# Side-chain swaps in a nanobody against SdhE

The target is the FAD assembly factor SdhE from a gammaproteobacterium.

Target sequence: MCPMTDVDKNKLRWRSRRGLLELDLLLVNFVDDGFDELSPNQQGHYRRLLEEEDPDLLSWFSRSTVAEDPDFQALVEHILLRVQP

Starting nanobody, numbered sequentially like the target: QVQLVESGGSLVQPGGSLRLSCAASGRNLNLYTIGWFRQAPGKEREFVAAIRWVDGTTNYADSAKGRFTLSRDNTKNTVYLQMNSLKPDDTAVYYCAAWLILLLTLPSENAAYWGQGTQVTVSS

The two are predicted to dock like this:
Amino acid sequence: MCPMTDVDKNKLRWRSRRGLLELDLLLVNFVDDGFDELSPNQQGHYRRLLEEEDPDLLSWFSRSTVAEDPDFQALVEHILLRVQP
Amino acid sequence: QVQLVESGGSLVQPGGSLRLSCAASGRNLNLYTIGWFRQAPGKEREFVAAIRWVDGTTNYADSAKGRFTLSRDNTKNTVYLQMNSLKPDDTAVYYCAAWLILLLTLPSENAAYWGQGTQVTVSS
């Protein structure tokens, strides 16, 4: 899997910043450390996930609710398990 | 992964002071709240105080307010609990714990990482 270019990574980091400190820390760190390890299919799921609304993202990543889309929920758990097994 | 090692527990007289340390190691400490819980013999573990690593925001249990102060040293990756005006009721094993700032807005026993504990005894 080829690493993203600096421009592409910066764009993804920009989209991952939601203006909510707690969520920003998690997602930006994931872009830096974990995104390249995802399969191309999972990378597409992450890009779609960033299109969701901030209250939904916060609710899923805080484990207050479970995402109905199984691709999103699998990705949410993947990201969380990297930092809290 | 995050590892936590407590130190500083000892025997102290009522009215005395003691500083506990929690040395944290691991990546991305900014993602975590680090805090103290305590457990006295025969009692349930209870929240004492917590600090968000990223911005230093603190939260204290009612029993700690005004007597205990939590701080951090970013260069040593260490959290300190300064305990003043100690009372016999403060006798307990004190545990350091860490949890993601996203998962909990309030202290929880669902912490991802725990230290081994340090004994504080307040007695004449």
């Amino acid at each position: 899997m080829c690493p993203m270019t600096d421009v592409d990574k910066n764009k993804l980091r920009w989209r991952s910043r939601r203006g909510l400190l707690e969520l920003d820390l998690l997602l930006v760190n994931f872009v830096d450390d974990g995104f390249d390890e995802l399969s191309p299919n999972q990378q597409g799921h992450y890009r779609r996930l960033l299109e969701e609304e901030d209250p939904d993202l916060l609710s899923w990543f805080s484990r207050s609710t479970v995402a109905e889309d199984p691709d999103f929920q699998a990705l949410v758990e993947h990201i969380l398990l990297r930092v809290q097994p | 992964q995050v590892q936590l090692v407590e130190s500083g527990g000892s025997l102290v007289q009522p009215g005395g002071s003691l500083r506990l340390s929690c040395a944290a190691s691991g990546r991305n400490l900014n993602l975590y709240t680090i805090g103290w819980f305590r457990q006295a013999p025969g009692k349930e573990r209870e929240f004492v105080a917590a600090i968000r690593w990223v911005d230093g925001t603190t939260n204290y249990a009612d029993s700690a307010k005004g007597r205990f102060t939590l701080s951090r040293d970013n260069t040593k990756n260490t959290v300190y609990l300064q305990m003043n005006s100690l009372k016999p009721d403060d006798t307990a094993v004190y545990y350091c714990a860490a949890w993601l700032i996203l998962l909990l807005t309030l202290p929880s026993e669902n912490a991802a990482y725990w230290g081994q504990g340090t004994q504080v005894t307040v007695s004449s």

Every structure and outcome here is a model's prediction, and none has been tested in the lab.

## Trial 1: position 31

With L to S at position 31, in the binder's CDR1, predicted affinity falls relative to the parent sequence. The leucine rests against the target's L25 and V83, while the serine variant cannot be placed on the target with confidence. A small polar side chain probably covers this greasy patch poorly.

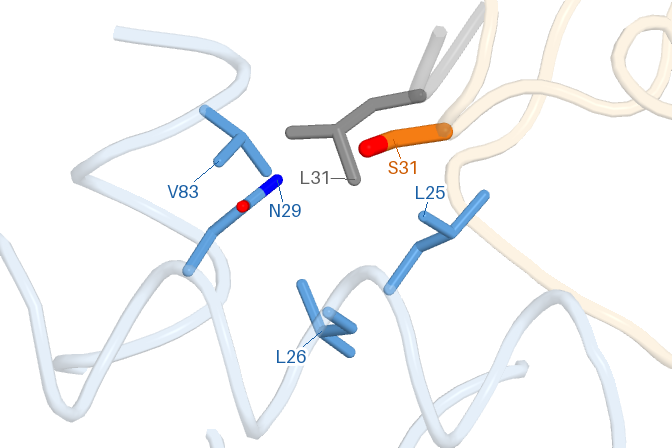
L to S at position 31 near the target's L25, L26, N29 and V83, with the old side chain gray, the new one orange and target residues blue. Dashes in these pictures mark polar contacts in a single prediction; a bond that most other predictions lack is treated as absent in the text.

## Trial 2: position 102

Swapping L to R at position 102, in CDR3, appears detrimental to predicted binding. The leucine nestles among the target's E22, L26 and F61, and with arginine the model finds no reliable arrangement. Pairing with E22 might look attractive, but the likely cost is pushing a charge into mostly hydrophobic surroundings.

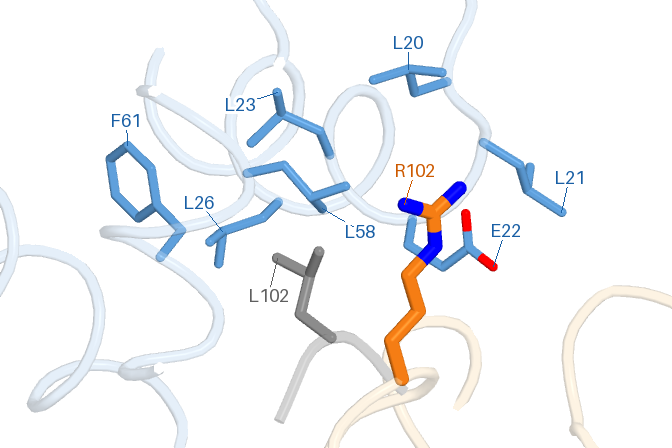
L to R at position 102, overlaid on the earlier pose, with the target's E22, L26, L58 and F61.

## Trial 3: positions 30, 32 and 101

Here's what N to M at position 30, Y to W at position 32 and I to R at position 101 do together: they lower predicted affinity. In the parent, N30 grazes the target's L25, Y32 hydrogen-bonds to the backbone of the target's V83, and I101 leans on the target's E22. The variant's placement is uncertain. Tryptophan lacks tyrosine's hydroxyl, which may matter, but no single swap can be blamed.

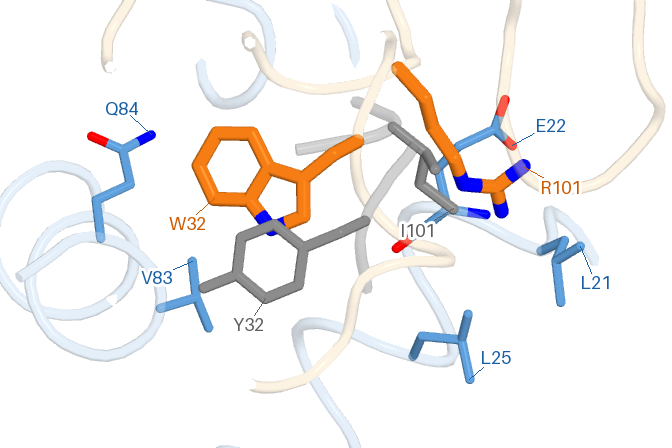
I to R at position 101 and Y to W at position 32, near the target's E22, L25 and V83.

## Trial 4: position 52

The predicted effect of R to H at position 52, in CDR2, is a reduction in binding. Arginine forms a salt bridge with the target's E22, and the histidine variant has no dependable binding geometry. Histidine is shorter and mostly uncharged at neutral pH, so it is probably a poor stand-in.

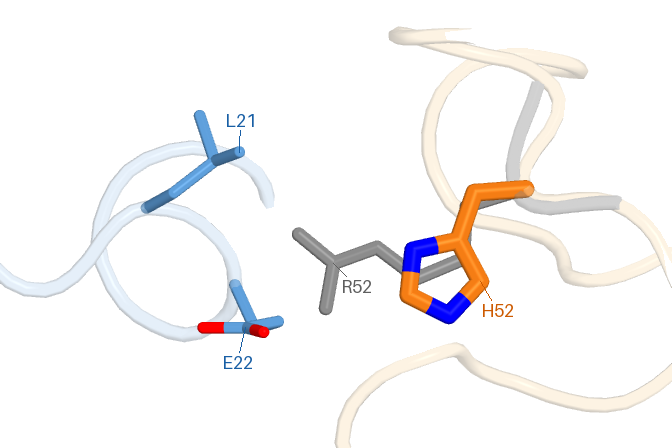
R to H at position 52, beside the target's L21 and E22.

## Trial 5: positions 27, 32 and 101

Combining R to V at position 27, Y to L at position 32 and I to L at position 101 gives a modelled interface likely worse than the parent's. The binder's R27 only brushes the target's D33, while its Y32 and I101 engage the target's V83 and E22. How the variant docks is unclear. Leucine cannot make the tyrosine's hydrogen bond, though the other swaps could also contribute.

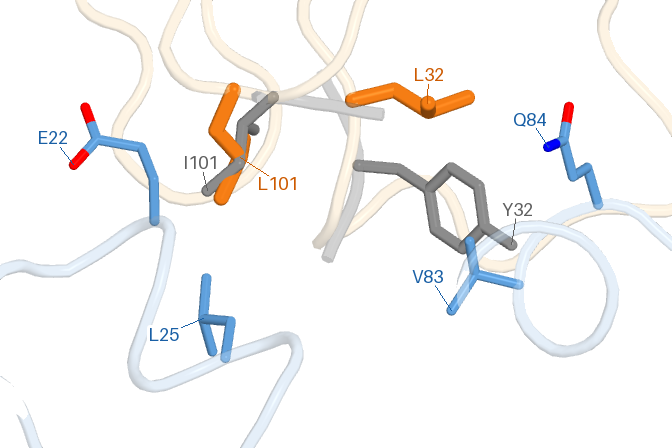
I to L at position 101 and Y to L at position 32, near the target's E22, L25 and V83.

## Trial 6: position 27

Should the binder carry R to H at position 27, its affinity is expected to rise. Where arginine makes only glancing contact with the target's D33, histidine forms a hydrogen bond. The shorter, less flexible side chain may present its donor more steadily. This variant becomes the parent sequence.

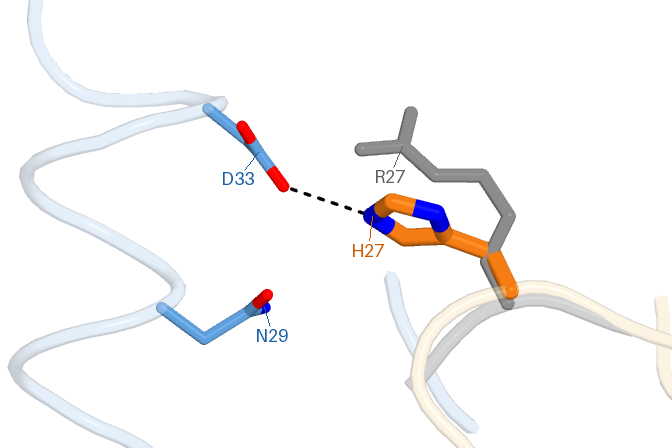
R to H at position 27, beside the target's N29 and D33.

## Trial 7: positions 27, 101 and 104

With H to R at position 27, I to V at position 101 and L to P at position 104, predicted affinity rises. The restored arginine gives up the hydrogen bond to the target's D33. The binder's I101 touches the target's E22 and L25, whereas valine touches only E22. Neither leucine nor proline at 104 holds a steady contact.

Elsewhere, the binder's V54 gains contact with the target's L21, and its L102 with the target's L26. A smaller side chain at 101 or a stiffer loop may let these neighbors settle in, but the effects cannot be separated. All three swaps carry forward.

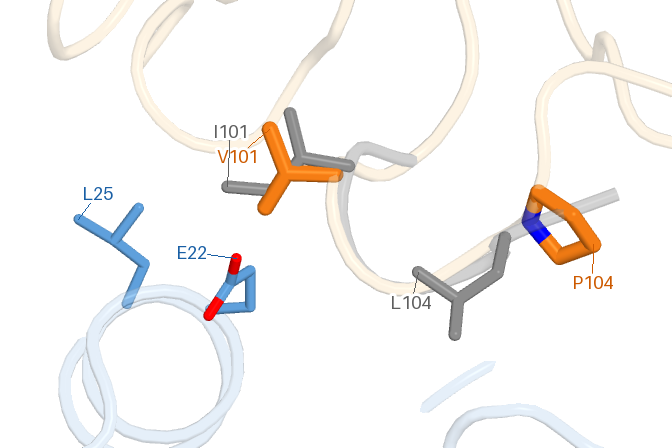
I to V at position 101 and L to P at position 104, with the target's E22 and L25.

## Trial 8: positions 33, 101 and 105

The combination of T to V at position 33, V to I at position 101 and T to G at position 105 appears strongly detrimental to predicted binding. Binder positions 33 and 105 have no lasting target contact before or after. Isoleucine reaches the target's L25 again, while the newly gained contacts with its L21 and L26 disappear. That fits the idea that extra bulk at 101 hinders its neighbors, although glycine could also loosen CDR3.

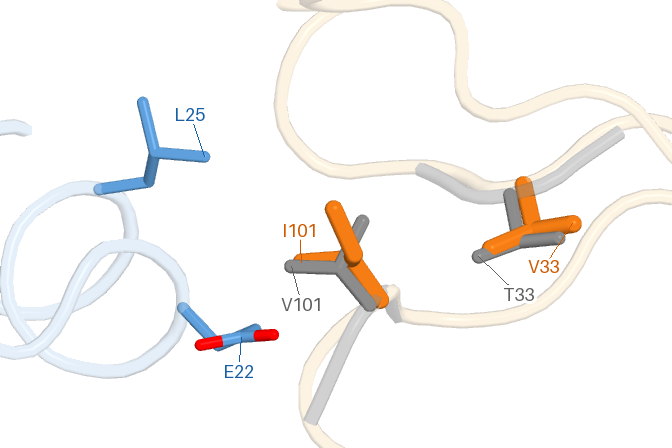
V to I at position 101 and T to V at position 33, with the target's E22 and L25.

## Trial 9: position 52

Swapping R to I at position 52 sharply lowers predicted affinity. Isoleucine cannot form the salt bridge to the target's E22, and the model no longer settles on a clear complex. Taken with the histidine result, this suggests the position needs a long, positively charged side chain.

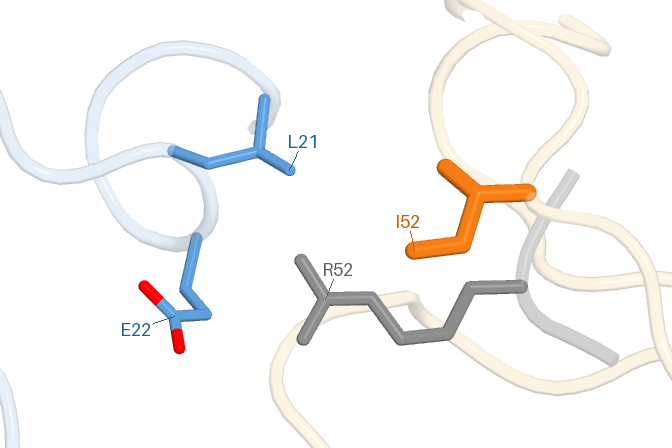
R to I at position 52, beside the target's L21 and E22.

## Trial 10: positions 30, 100 and 101

The computed effect of N to I at position 30, L to D at position 100 and V to I at position 101 is a large reduction in binding. In the parent, N30 skims the target's L25 and V101 meets its E22. The binder's L100 lies against the target's V83 and Q84, with a backbone hydrogen bond to Q84. The variant has no trustworthy placement. Burying aspartate's charge is a plausible cause, but it is not tested alone.

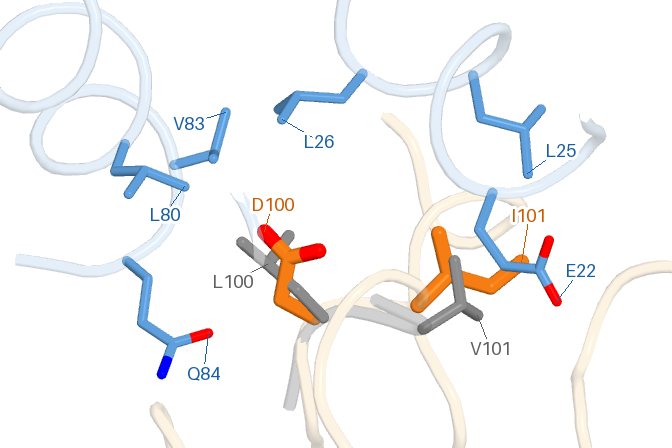
L to D at position 100 and V to I at position 101, overlaid on the earlier pose, with the target's E22, L26, V83 and Q84.

## Trial 11: position 102

With L to A at position 102, the modelled interface is likely far worse than the parent's. Leucine fills the space by the target's E22, L26 and F61, and alanine leaves the docking unresolved. Alanine adds no charge, so the position seems to need hydrophobic bulk as well as neutrality.

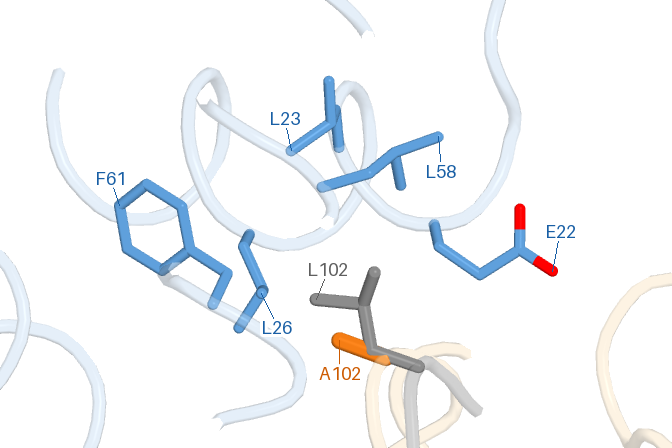
L to A at position 102, with the target's E22, L26, L58 and F61.

## Trial 12: positions 54, 101 and 102

Should the binder carry V to E at position 54, V to K at position 101 and L to Y at position 102, its affinity is expected to fall steeply. The parent's V54 covers the target's L21 and L25, and its V101 and L102 both meet the target's E22. No convincing complex emerges for the variant. Two charges and a larger ring replace compact nonpolar side chains, and any of them could be responsible.

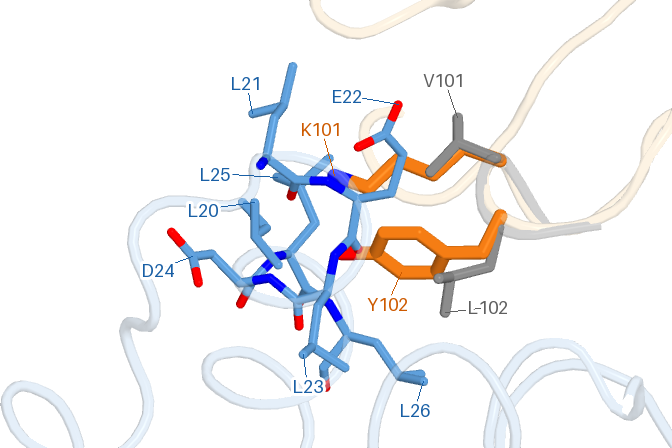
L to Y at position 102 and V to K at position 101, overlaid on the earlier pose, with the target's L21, E22, L25 and L26.

## Trial 13: position 100

For the variant with L to Y at position 100, predicted affinity falls. Tyrosine keeps the contact with the target's V83 and the backbone hydrogen bond to its Q84, and trades packing against Q84 for its L26 and L80. The binder's L102 shifts from the target's L26 to its L58, and the binder's L103 reaches the target's R63.

Meanwhile, the target's V83 loses contact with the binder's L31 and a backbone hydrogen bond with the binder's Y113. The ring seems to win its new contacts by displacing its neighbors.

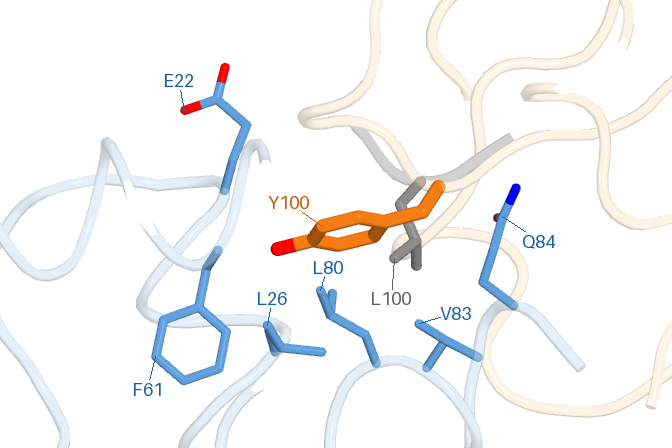
L to Y at position 100, with the target's L26, L80, V83 and Q84.

## Trial 14: position 111

Swapping A to K at position 111, in CDR3, appears beneficial to predicted binding. Alanine has no regular partner, while lysine lands near the target's R63, a like charge that should repel it. The binder's Y113 now lies against the target's Q84 and P85. In exchange, Q84 loses backbone hydrogen bonds with the binder's L100 and N110, and contact with its A112.

The new tyrosine packing may help, but the contacts don't clearly explain the gain. The lysine joins the parent sequence.

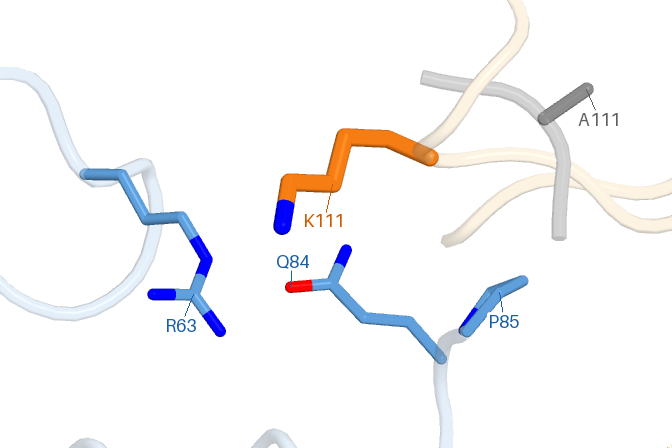
A to K at position 111, near the target's R63, Q84 and P85.

## Trial 15: position 102

Tried on this new parent, L to A at position 102 greatly lowers predicted affinity. Leucine here touches the target's E22 and F61, and alanine again leaves the binder's position in doubt. The need for bulk apparently survives the changes elsewhere in CDR3.

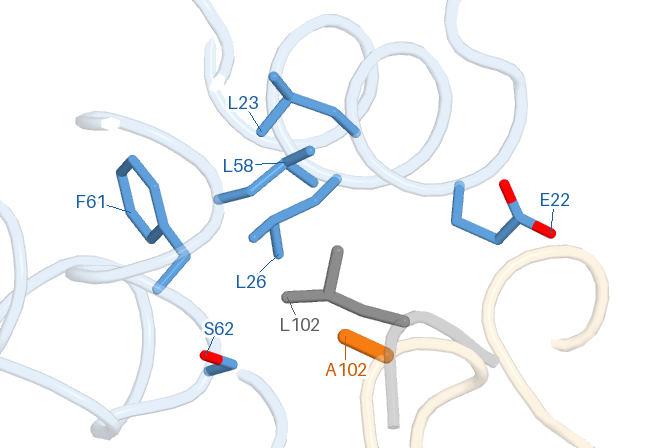
L to A at position 102, overlaid on the earlier pose, with the target's E22, L26 and F61.

## Trial 16: position 55

The predicted effect of D to Q at position 55, in CDR2, is a large reduction in binding. Aspartate scarcely reaches the target's L21, whereas glutamine sits against it. However, the binder's V54 loses the target's L25, and the binder's N28 switches its hydrogen bond from the target's N29 to its D33. The longer side chain may nudge the binder out of position, though these shifts hardly account for so large a drop.

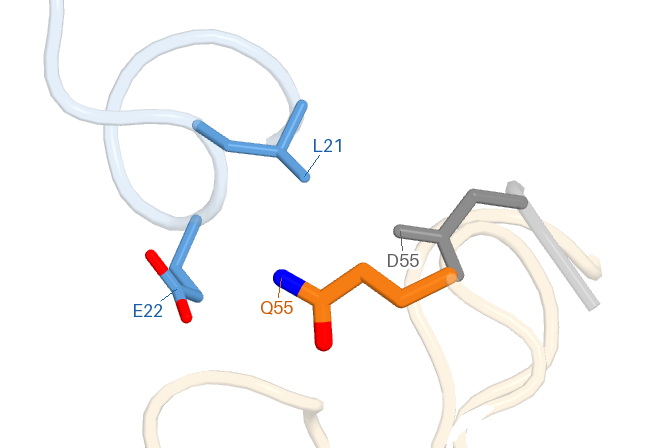
D to Q at position 55, beside the target's L21 and E22.

## What this target wants

The best design comes from trial 14 and is predicted to bind far better than the start, with a confidently modelled interface. Its net swaps are I to V at position 101, L to P at position 104 and A to K at position 111.

Final sequence: QVQLVESGGSLVQPGGSLRLSCAASGRNLNLYTIGWFRQAPGKEREFVAAIRWVDGTTNYADSAKGRFTLSRDNTKNTVYLQMNSLKPDDTAVYYCAAWLVLLPTLPSENKAYWGQGTQVTVSS

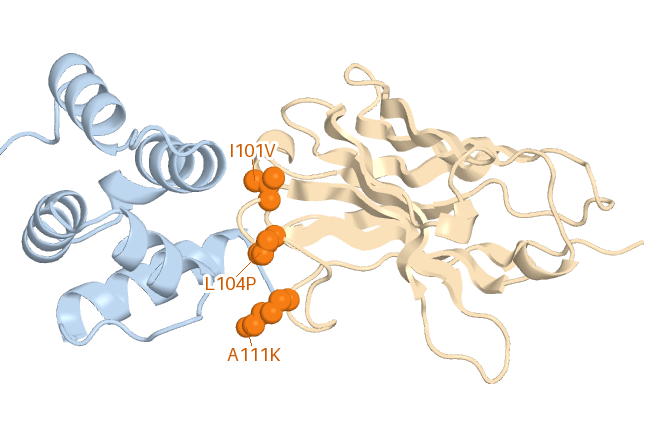
The whole final complex, with the target pale blue, the binder pale orange and side chains that differ from the start as orange spheres.

The predictions favor a core of medium-sized nonpolar side chains. The binder's L102 sits against the target's E22 and F61, its L31 against the target's L25, N29 and V83, and its L100 against the target's V83 and Q84. Valines at binder positions 54 and 101 and the CDR3 residues L103, P104, K111 and Y113 complete the favored combination, though only the lysine is tested alone.

Among polar contacts, the clearest preference is for arginine at 52, paired with the target's E22. Tyrosine at 32 hydrogen-bonds to the backbone of the target's V83 and looks worth keeping, although it is only ever changed alongside other positions. Position 27 accepts histidine or arginine facing the target's D33, and the final model shows a salt bridge there.

The predictions argue against shrinking or charging position 102, putting serine at 31, replacing R52, enlarging position 100 to tyrosine, or placing glutamine at 55. They favor side chains that fit without costing their neighbors a hold on the target.